Binder side chains at the surface of an SRPBCC domain

A loop tryptophan is the landmark of this site on the SRPBCC domain-containing protein from Alphaproteobacteria bacterium. It shares the surface with a helical tyrosine and methionine, a loop glutamate and several strand residues. All structures and outcomes described here were computed, and none was measured.

Target sequence: MTRPTAIAVQTFKASPQRVYEAILDPDMIARWMFGPLLREETILHIDSDLRVGGEFSYKVRRGDNEIDHVGKFVELDPPKRIVFTWGIVGESADDPSQVVIDITPTPEGCSVRLTHEMDEQWAAYVDMARGSWEKMLGVLATLL

Starting minibinder, 89 residues: QSDLDELRELAAKAQSLAEEAKTSDYEKRELLYEEAFRAKARFRVRVKRLRRRRRRRGRSSSSADEALIAALAKKIDEAIANIQKLLDR

Here is the predicted structure of the unmutated complex.
Amino acid sequence: MTRPTAIAVQTFKASPQRVYEAILDPDMIARWMFGPLLREETILHIDSDLRVGGEFSYKVRRGDNEIDHVGKFVELDPPKRIVFTWGIVGESADDPSQVVIDITPTPEGCSVRLTHEMDEQWAAYVDMARGSWEKMLGVLATLL
Amino acid sequence: QSDLDELRELAAKAQSLAEEAKTSDYEKRELLYEEAFRAKARFRVRVKRLRRRRRRRGRSSSSADEALIAALAKKIDEAIANIQKLLDR
């Protein structure tokens, strides 16, 4: 309640394990978080050290801007939970937010609940962040 | 000086994004809105770095500098709000 929070939910017909792996797979990240299904951009790299405490860097070019999304994996609990920090170099990386992804089995596959907590200074951004995550998770569902 | 010039440039960028949004379709307006928030984020980082640098040298910000920073921050927030109004239907 005291922290701005974006919540996005998406159902999948794929198993929890398959969704867990796809969320973290660099080739899938290049398609569900970035690329032409979402916006015009060039992917410069998708790099991750996929372990608790490992860091990641997803760098793209949009127009004249290079945007480097960086963070650290806080929890990796396959197939049910991923927690990572989220920031942009030169913008929010010094005071990053946190994203929690919970994957819950359903009779037909699974449901993903993504929770993105932000500092109070970003309260006006919450609705945009939610919409962006919903769109990205929707793309991921079309890829599985 | 160059620090304050960077802050002016970021506020001008946000204002330019809001102007472009007036003649843009909805999809482009969403992109401009996100870019304006990124300008705000960069602005805040630059302000923090400027204040840290002055503290290390035993200086406080002048009242004129702080007034300028506040005015520029307000311009960025106004630009963001203007784009938001165009997105609300």
């Amino acid at each position: 309640m005291t922290r701005p929070t974006a919540i996005a939910v998406q159902t999948f017909k794929a198993s929890p394990q398959r969704v867990y792996e796809a969320i973290l797979d660099p080739d899938m990240i290049a398609r569900w978080m970035f690329g032409p299904l979402l916006r015009e951009e060039t992917i410069l790299h998708i790099d991750s050290d996929l372990r608790v405490g490992g860091e990641f860097s997803y760098k793209v070019r949009r127009g004249d801007n290079e945007i480097d999304h960086v963070g650290k994996f806080v929890e990796l609990d396959p197939p049910k939970r991923i927690v990572f920090t989220w920031g942009i170099v030169g913008e929010s990386a010094d005071d990053p937010s946190q994203v929690v992804i919970d994957i819950t089995p359903t009779p037909e596959g699974c449901s993903v609940r993504l929770t993105h907590e932000m500092d109070e200074q970003w309260a006006a951004y919450v609705d945009m962040a939610r919409g962006s995550w919903e769109k990205m998770l929707g793309v991921l569902a079309t890829l599985l | 000086q160059s620090d304050l010039d960077e802050l002016r440039e970021l506020a001008a960028k946000a204002q330019s994004l809001a102007e472009e949004a007036k003649t843009s379709d909805y999809e482009k307006r969403e992109l401009l809105y996100e870019e304006a928030f990124r300008a705000k984020a960069r602005f805040r980082v630059r302000v923090k770095r400027l204040r840290r640098r002055r503290r290390r040298r035993g200086r406080s910000s002048s009242s004129a500098d702080e007034a300028l920073i506040a005015a520029l921050a307000k311009k960025i927030d106004e630009a963001i709000a203007n784009i938001q109004k165009l997105l609300d239907r």

The starting binder engaged through helix 2. Its Tyr33 and Glu34 lay against target Met128, and its Phe37 against target Trp122, Ala124 and Tyr125. Farther along, binder Arg38, Ala41, Arg42 and Val45 gathered around target Glu91. Each variant was made from the best design so far, called the parent.

1. A41G outperformed the starting design in silico and became the parent. Binder Ala41 had rested against target Glu91 and Trp122, whereas glycine only grazed them and Gly90. Binder Tyr33 and Lys40 gained hydrogen bonds to the target backbone at Ala124 and Gln121, respectively, suggesting that losing the methyl let the helix settle closer.

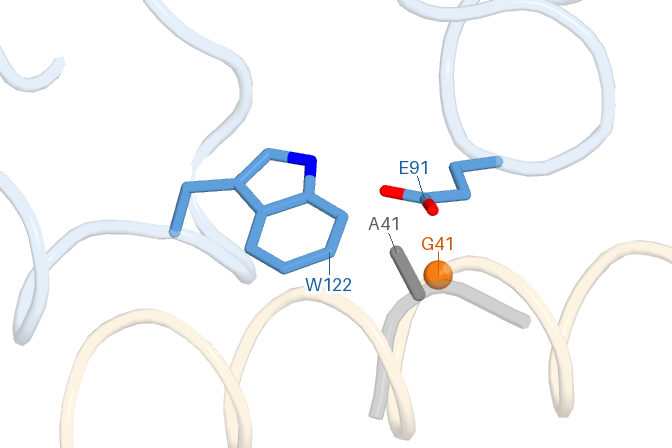
A41G beside target Glu91 and Trp122, with the old side chain gray, the new one orange and target residues blue. In every panel, a dashed line is a polar contact in that particular model; a bond that most other predictions lack is treated as absent in the text.

2. R38I with G41H underperformed the parent by a wide margin in silico. Binder Arg38 had lain against target Asn65, Ile67 and Glu91, but this variant could not be placed reliably. Lost positive charge near Glu91 or added bulk at binder position 41 could have been responsible.

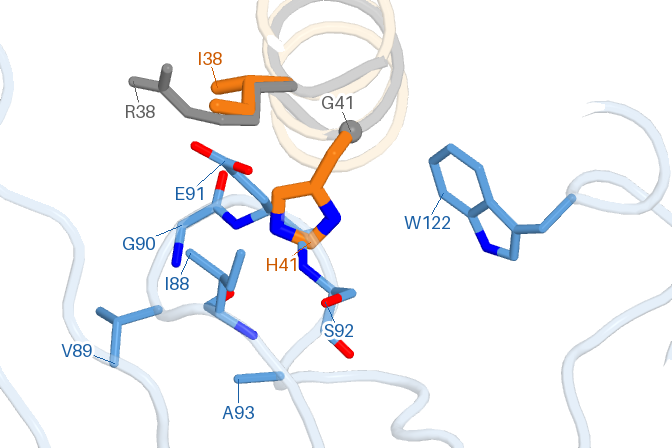
R38I and G41H laid onto the parent's pose, near target Ile88, Gly90, Glu91 and Trp122.

3. Together, Y33F and R38H outperformed the parent in silico, and both were carried forward. Binder Phe33 stayed against target Met128 but gave up the tyrosine's hydrogen bond to the Ala124 backbone. Binder His38 retained contact with target Ile67 and Glu91, lost Asn65 and added a hydrogen bond to Glu91. A compact polar ring may suit those mixed neighbors, though neither replacement was tested alone.

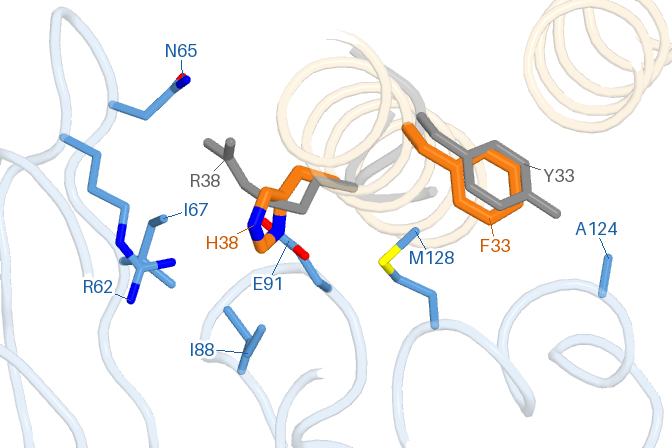
Y33F and R38H, with target residues including Asn65, Ile67, Glu91, Ala124 and Met128.

4. E34D matched the parent in silico and was not kept. Binder Glu34 had leaned on target Met128; the shorter aspartate instead formed a salt bridge with target Arg62 and a hydrogen bond to Tyr125. Exchanging packing for polar contacts was apparently an even trade.

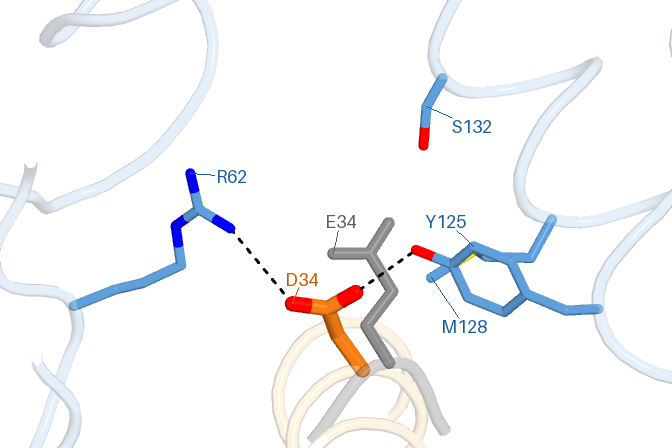
E34D with target Arg62, Tyr125, Met128 and Ser132.

5. On its own, G41H greatly underperformed the parent in silico. Glycine had skimmed target Gly90, Glu91 and Trp122, and with histidine no dependable binding arrangement emerged. There was probably no room for a ring here, which could also account for the second variant.

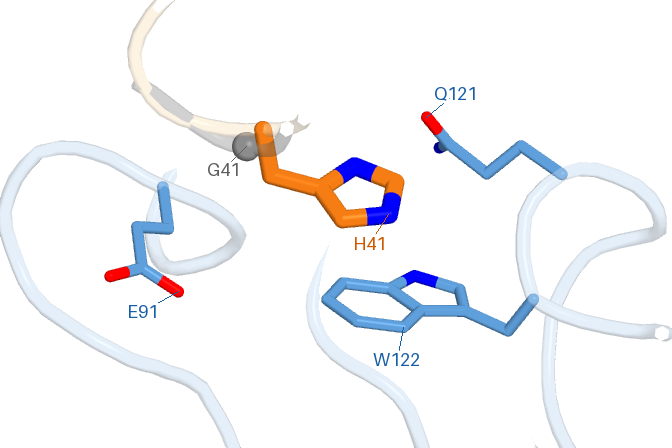
G41H with target Glu91, Gln121 and Trp122.

6. E30L made no appreciable difference in silico, so the parent stood. Glutamate and leucine both rested on target Met128. Although leucine is a natural partner for methionine, the extra hydrophobicity brought no evident benefit at this binder position.

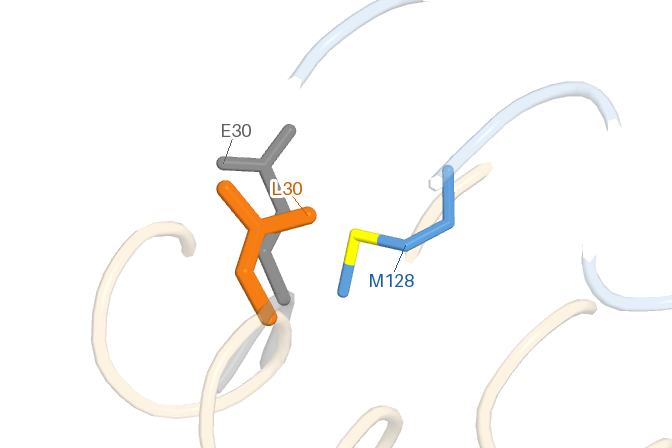
E30L beside target Met128.

7. With F37Y, the binder underperformed its parent in silico. The ring still met target Trp122 and Tyr125, left Ala124 and gained a hydrogen bond to the Tyr125 backbone. Binder Phe33 and Glu34 also picked up contacts with that tyrosine. These gains do not explain the decline; perhaps burying a hydroxyl cost more than the new bonds repaid.

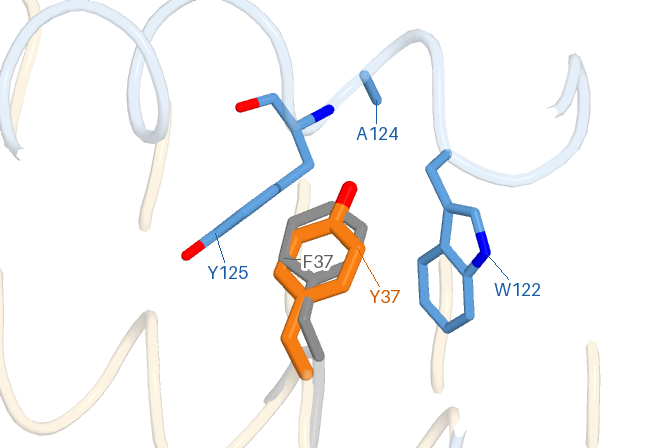
F37Y with target Trp122, Ala124 and Tyr125.

8. F33K underperformed the parent in silico. Lysine still lay against target Met128, which gained contact with binder Phe37 and lost it with binder Glu30. A flexible, charged side chain was presumably a poorer cover for the nonpolar methionine than an aromatic ring.

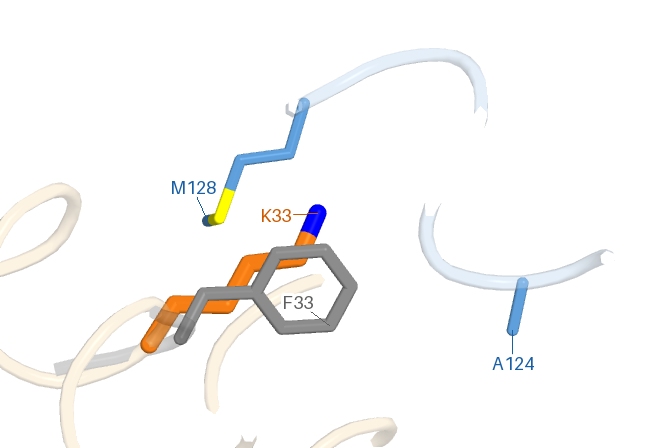
F33K beside target Ala124 and Met128.

9. The F37K variant underperformed severely in silico. The parent's phenylalanine had covered target Trp122, Ala124 and Tyr125, while the lysine variant had no trustworthy placement. The likely difficulty was pushing a charge into this largely nonpolar patch.

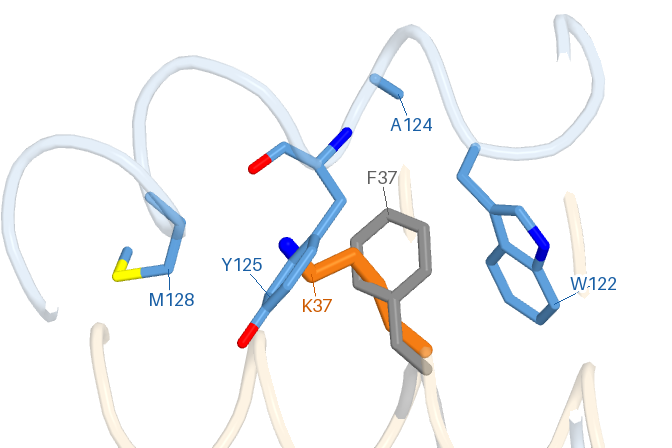
F37K laid onto the parent's pose, with target Trp122, Ala124, Tyr125 and Met128.

10. Combining E30L and R42D gave a variant that greatly underperformed in silico. Binder Glu30 had touched target Met128, while binder Arg42 had hydrogen-bonded to target Asn65 and formed a salt bridge with Glu91. No convincing complex was predicted afterward. Since E30L alone had been neutral, suspicion fell on Asp42, whose carboxylate would be expected to repel target Glu91.

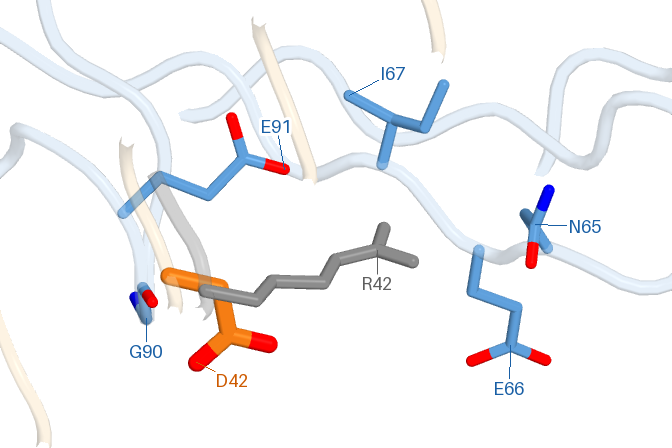
R42D with target Asn65, Glu66, Ile67, Gly90 and Glu91.

11. V45A with A64E outperformed the parent in silico, and both were retained. Binder Val45 had contacted target Gly90 and Glu91; alanine reached only Glu91. Binder position 64, in helix 3, made no persistent target contact before or after. A smaller residue at 45 may have eased the fit against the loop, but the two contributions could not be separated.

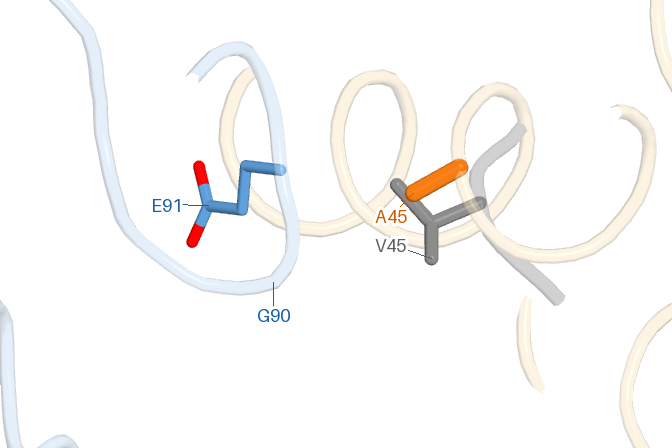
V45A beside target Gly90 and Glu91.

12. The pair K40Q and R42N underperformed in silico. Binder Lys40 had lain along target Gln121 and Trp122 and hydrogen-bonded to the Gln121 backbone; glutamine merely brushed Trp122. Binder Asn42 scarcely reached target Gly90 and Glu91, losing arginine's salt bridge and its hydrogen bond to Asn65. Elsewhere, binder Phe37 left target Trp122, while binder Glu34 gained target Met128 and binder Arg44 bonded to the Gln121 backbone. Either shorter, neutral replacement could have caused the decline.

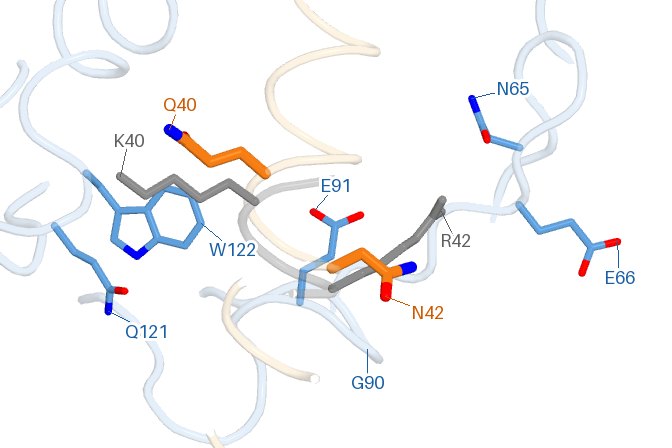
K40Q and R42N, with target residues including Asn65, Glu91, Gln121 and Trp122.

13. F37G outperformed the parent in silico and was carried forward. The ring's packing against target Trp122, Ala124 and Tyr125 disappeared, but the binder backbone at Gly37 and Phe33 now hydrogen-bonded to Tyr125. Binder Phe33 and Ile80, the latter from helix 3, also closed against that tyrosine. Removing the side chain seems to have opened a recess for the target's ring, which neither tyrosine nor lysine at 37 would have offered.

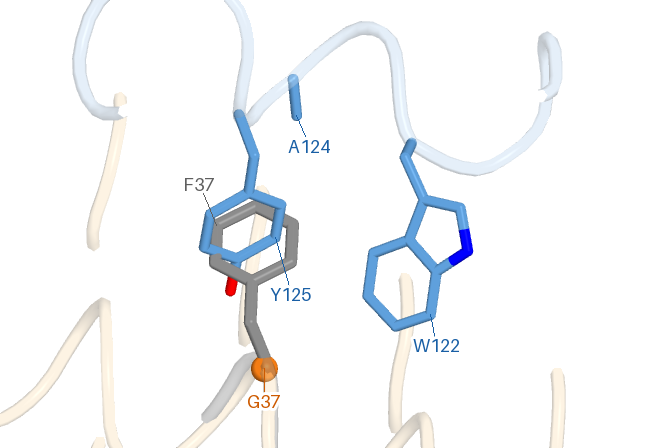
F37G with target Trp122, Ala124 and Tyr125.

14. R44K came out level with the parent in silico and was not adopted. Binder Arg44 had lain against target Gln121 and formed a salt bridge with Asp95. Lysine lost the bridge but kept the packing and added a hydrogen bond to Gln121, which may have compensated.

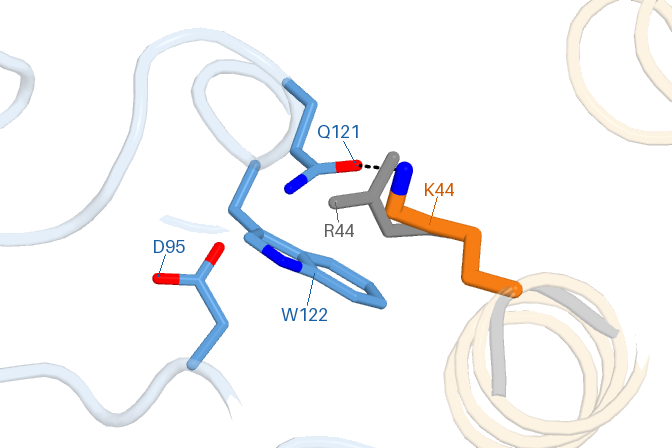
R44K with target Asp95, Gln121 and Trp122.

15. G41Y underperformed the parent heavily in silico. Glycine had made only glancing contact with target Gly90, Glu91 and Trp122, and tyrosine left the binder without a credible docking position. As with histidine, the ring probably kept the helix from approaching these loops.

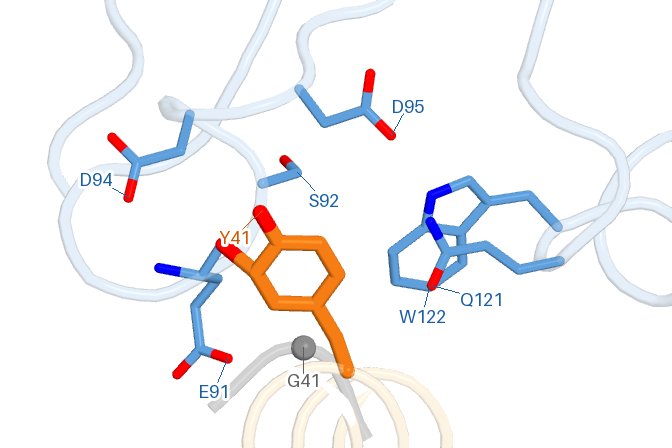
G41Y, with target residues including Glu91, Asp95, Gln121 and Trp122.

16. With A36F, the design underperformed by a large margin in silico. Both alanine and phenylalanine only grazed target Tyr125, so the contacts leave this unexplained. The larger residue might have disturbed the binder's own packing near that tyrosine.

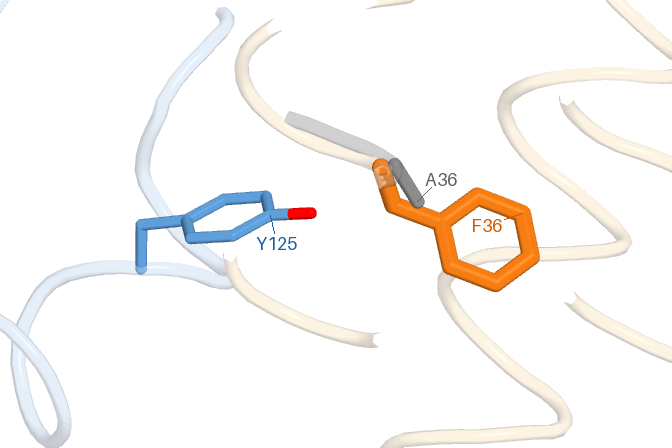
A36F beside target Tyr125.

17. E30I performed on a par with the parent in silico and was set aside. Isoleucine, like glutamate, hardly reached target Met128. Binder Glu34 gained contact with that methionine, and binder Lys48 lost its salt bridge to target Asp95. As with leucine, a hydrophobic residue here offered no net advantage.

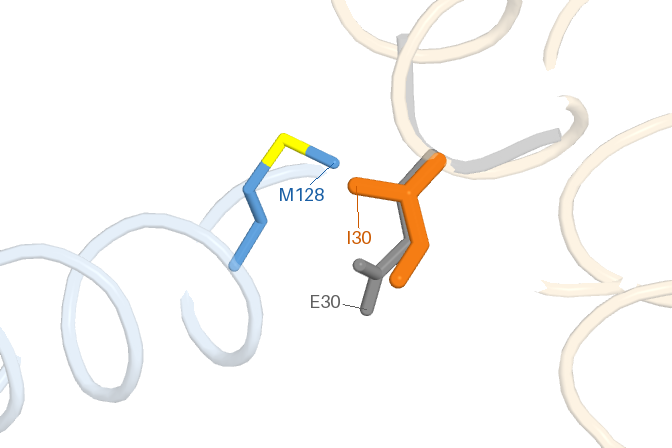
E30I beside target Met128.

The best design was variant 13, carrying Y33F, F37G, R38H, A41G, V45A and A64E. It far outperformed the starting design in silico, and its interface was predicted with confidence.

Final sequence: QSDLDELRELAAKAQSLAEEAKTSDYEKRELLFEEAGHAKGRFRARVKRLRRRRRRRGRSSSSEDEALIAALAKKIDEAIANIQKLLDR

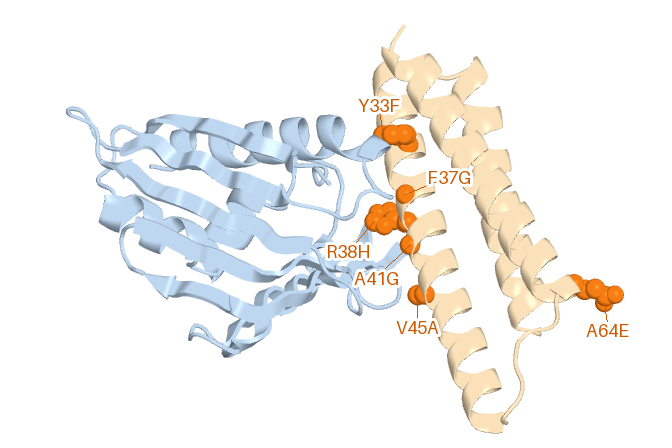
The whole final complex, with the target pale blue, the binder pale orange and side chains that differ from the start as orange spheres.

Overall, the predictions favored a helix that left room for the target's own aromatic residues. Glycine was preferred at binder position 37, facing target Tyr125, and at 41, facing target Glu91 and Trp122. Around those openings, binder Phe33 covered target Tyr125 and Met128, while helix 3 contributed Ile80 against Tyr125 and a hydrogen bond from Gln84 to the target's Ala124 backbone.

On the polar side, the predictions favored hydrogen-bond donors and positive charge. Binder His38 and Arg42 engaged target Glu91 with a small Ala45 alongside, binder Lys40 held target Gln121 and Trp122, and binder Arg44 and Lys48 paired with target Asp95. The evidence for binder positions 38, 40, 42 and 45 came only from paired replacements, while 30, 34 and 44 tolerated the changes tried. The binder features to avoid, on these predictions, were bulky rings at 36 or 41, lysine at 33, lysine or tyrosine at 37, and probably an acidic side chain at 42.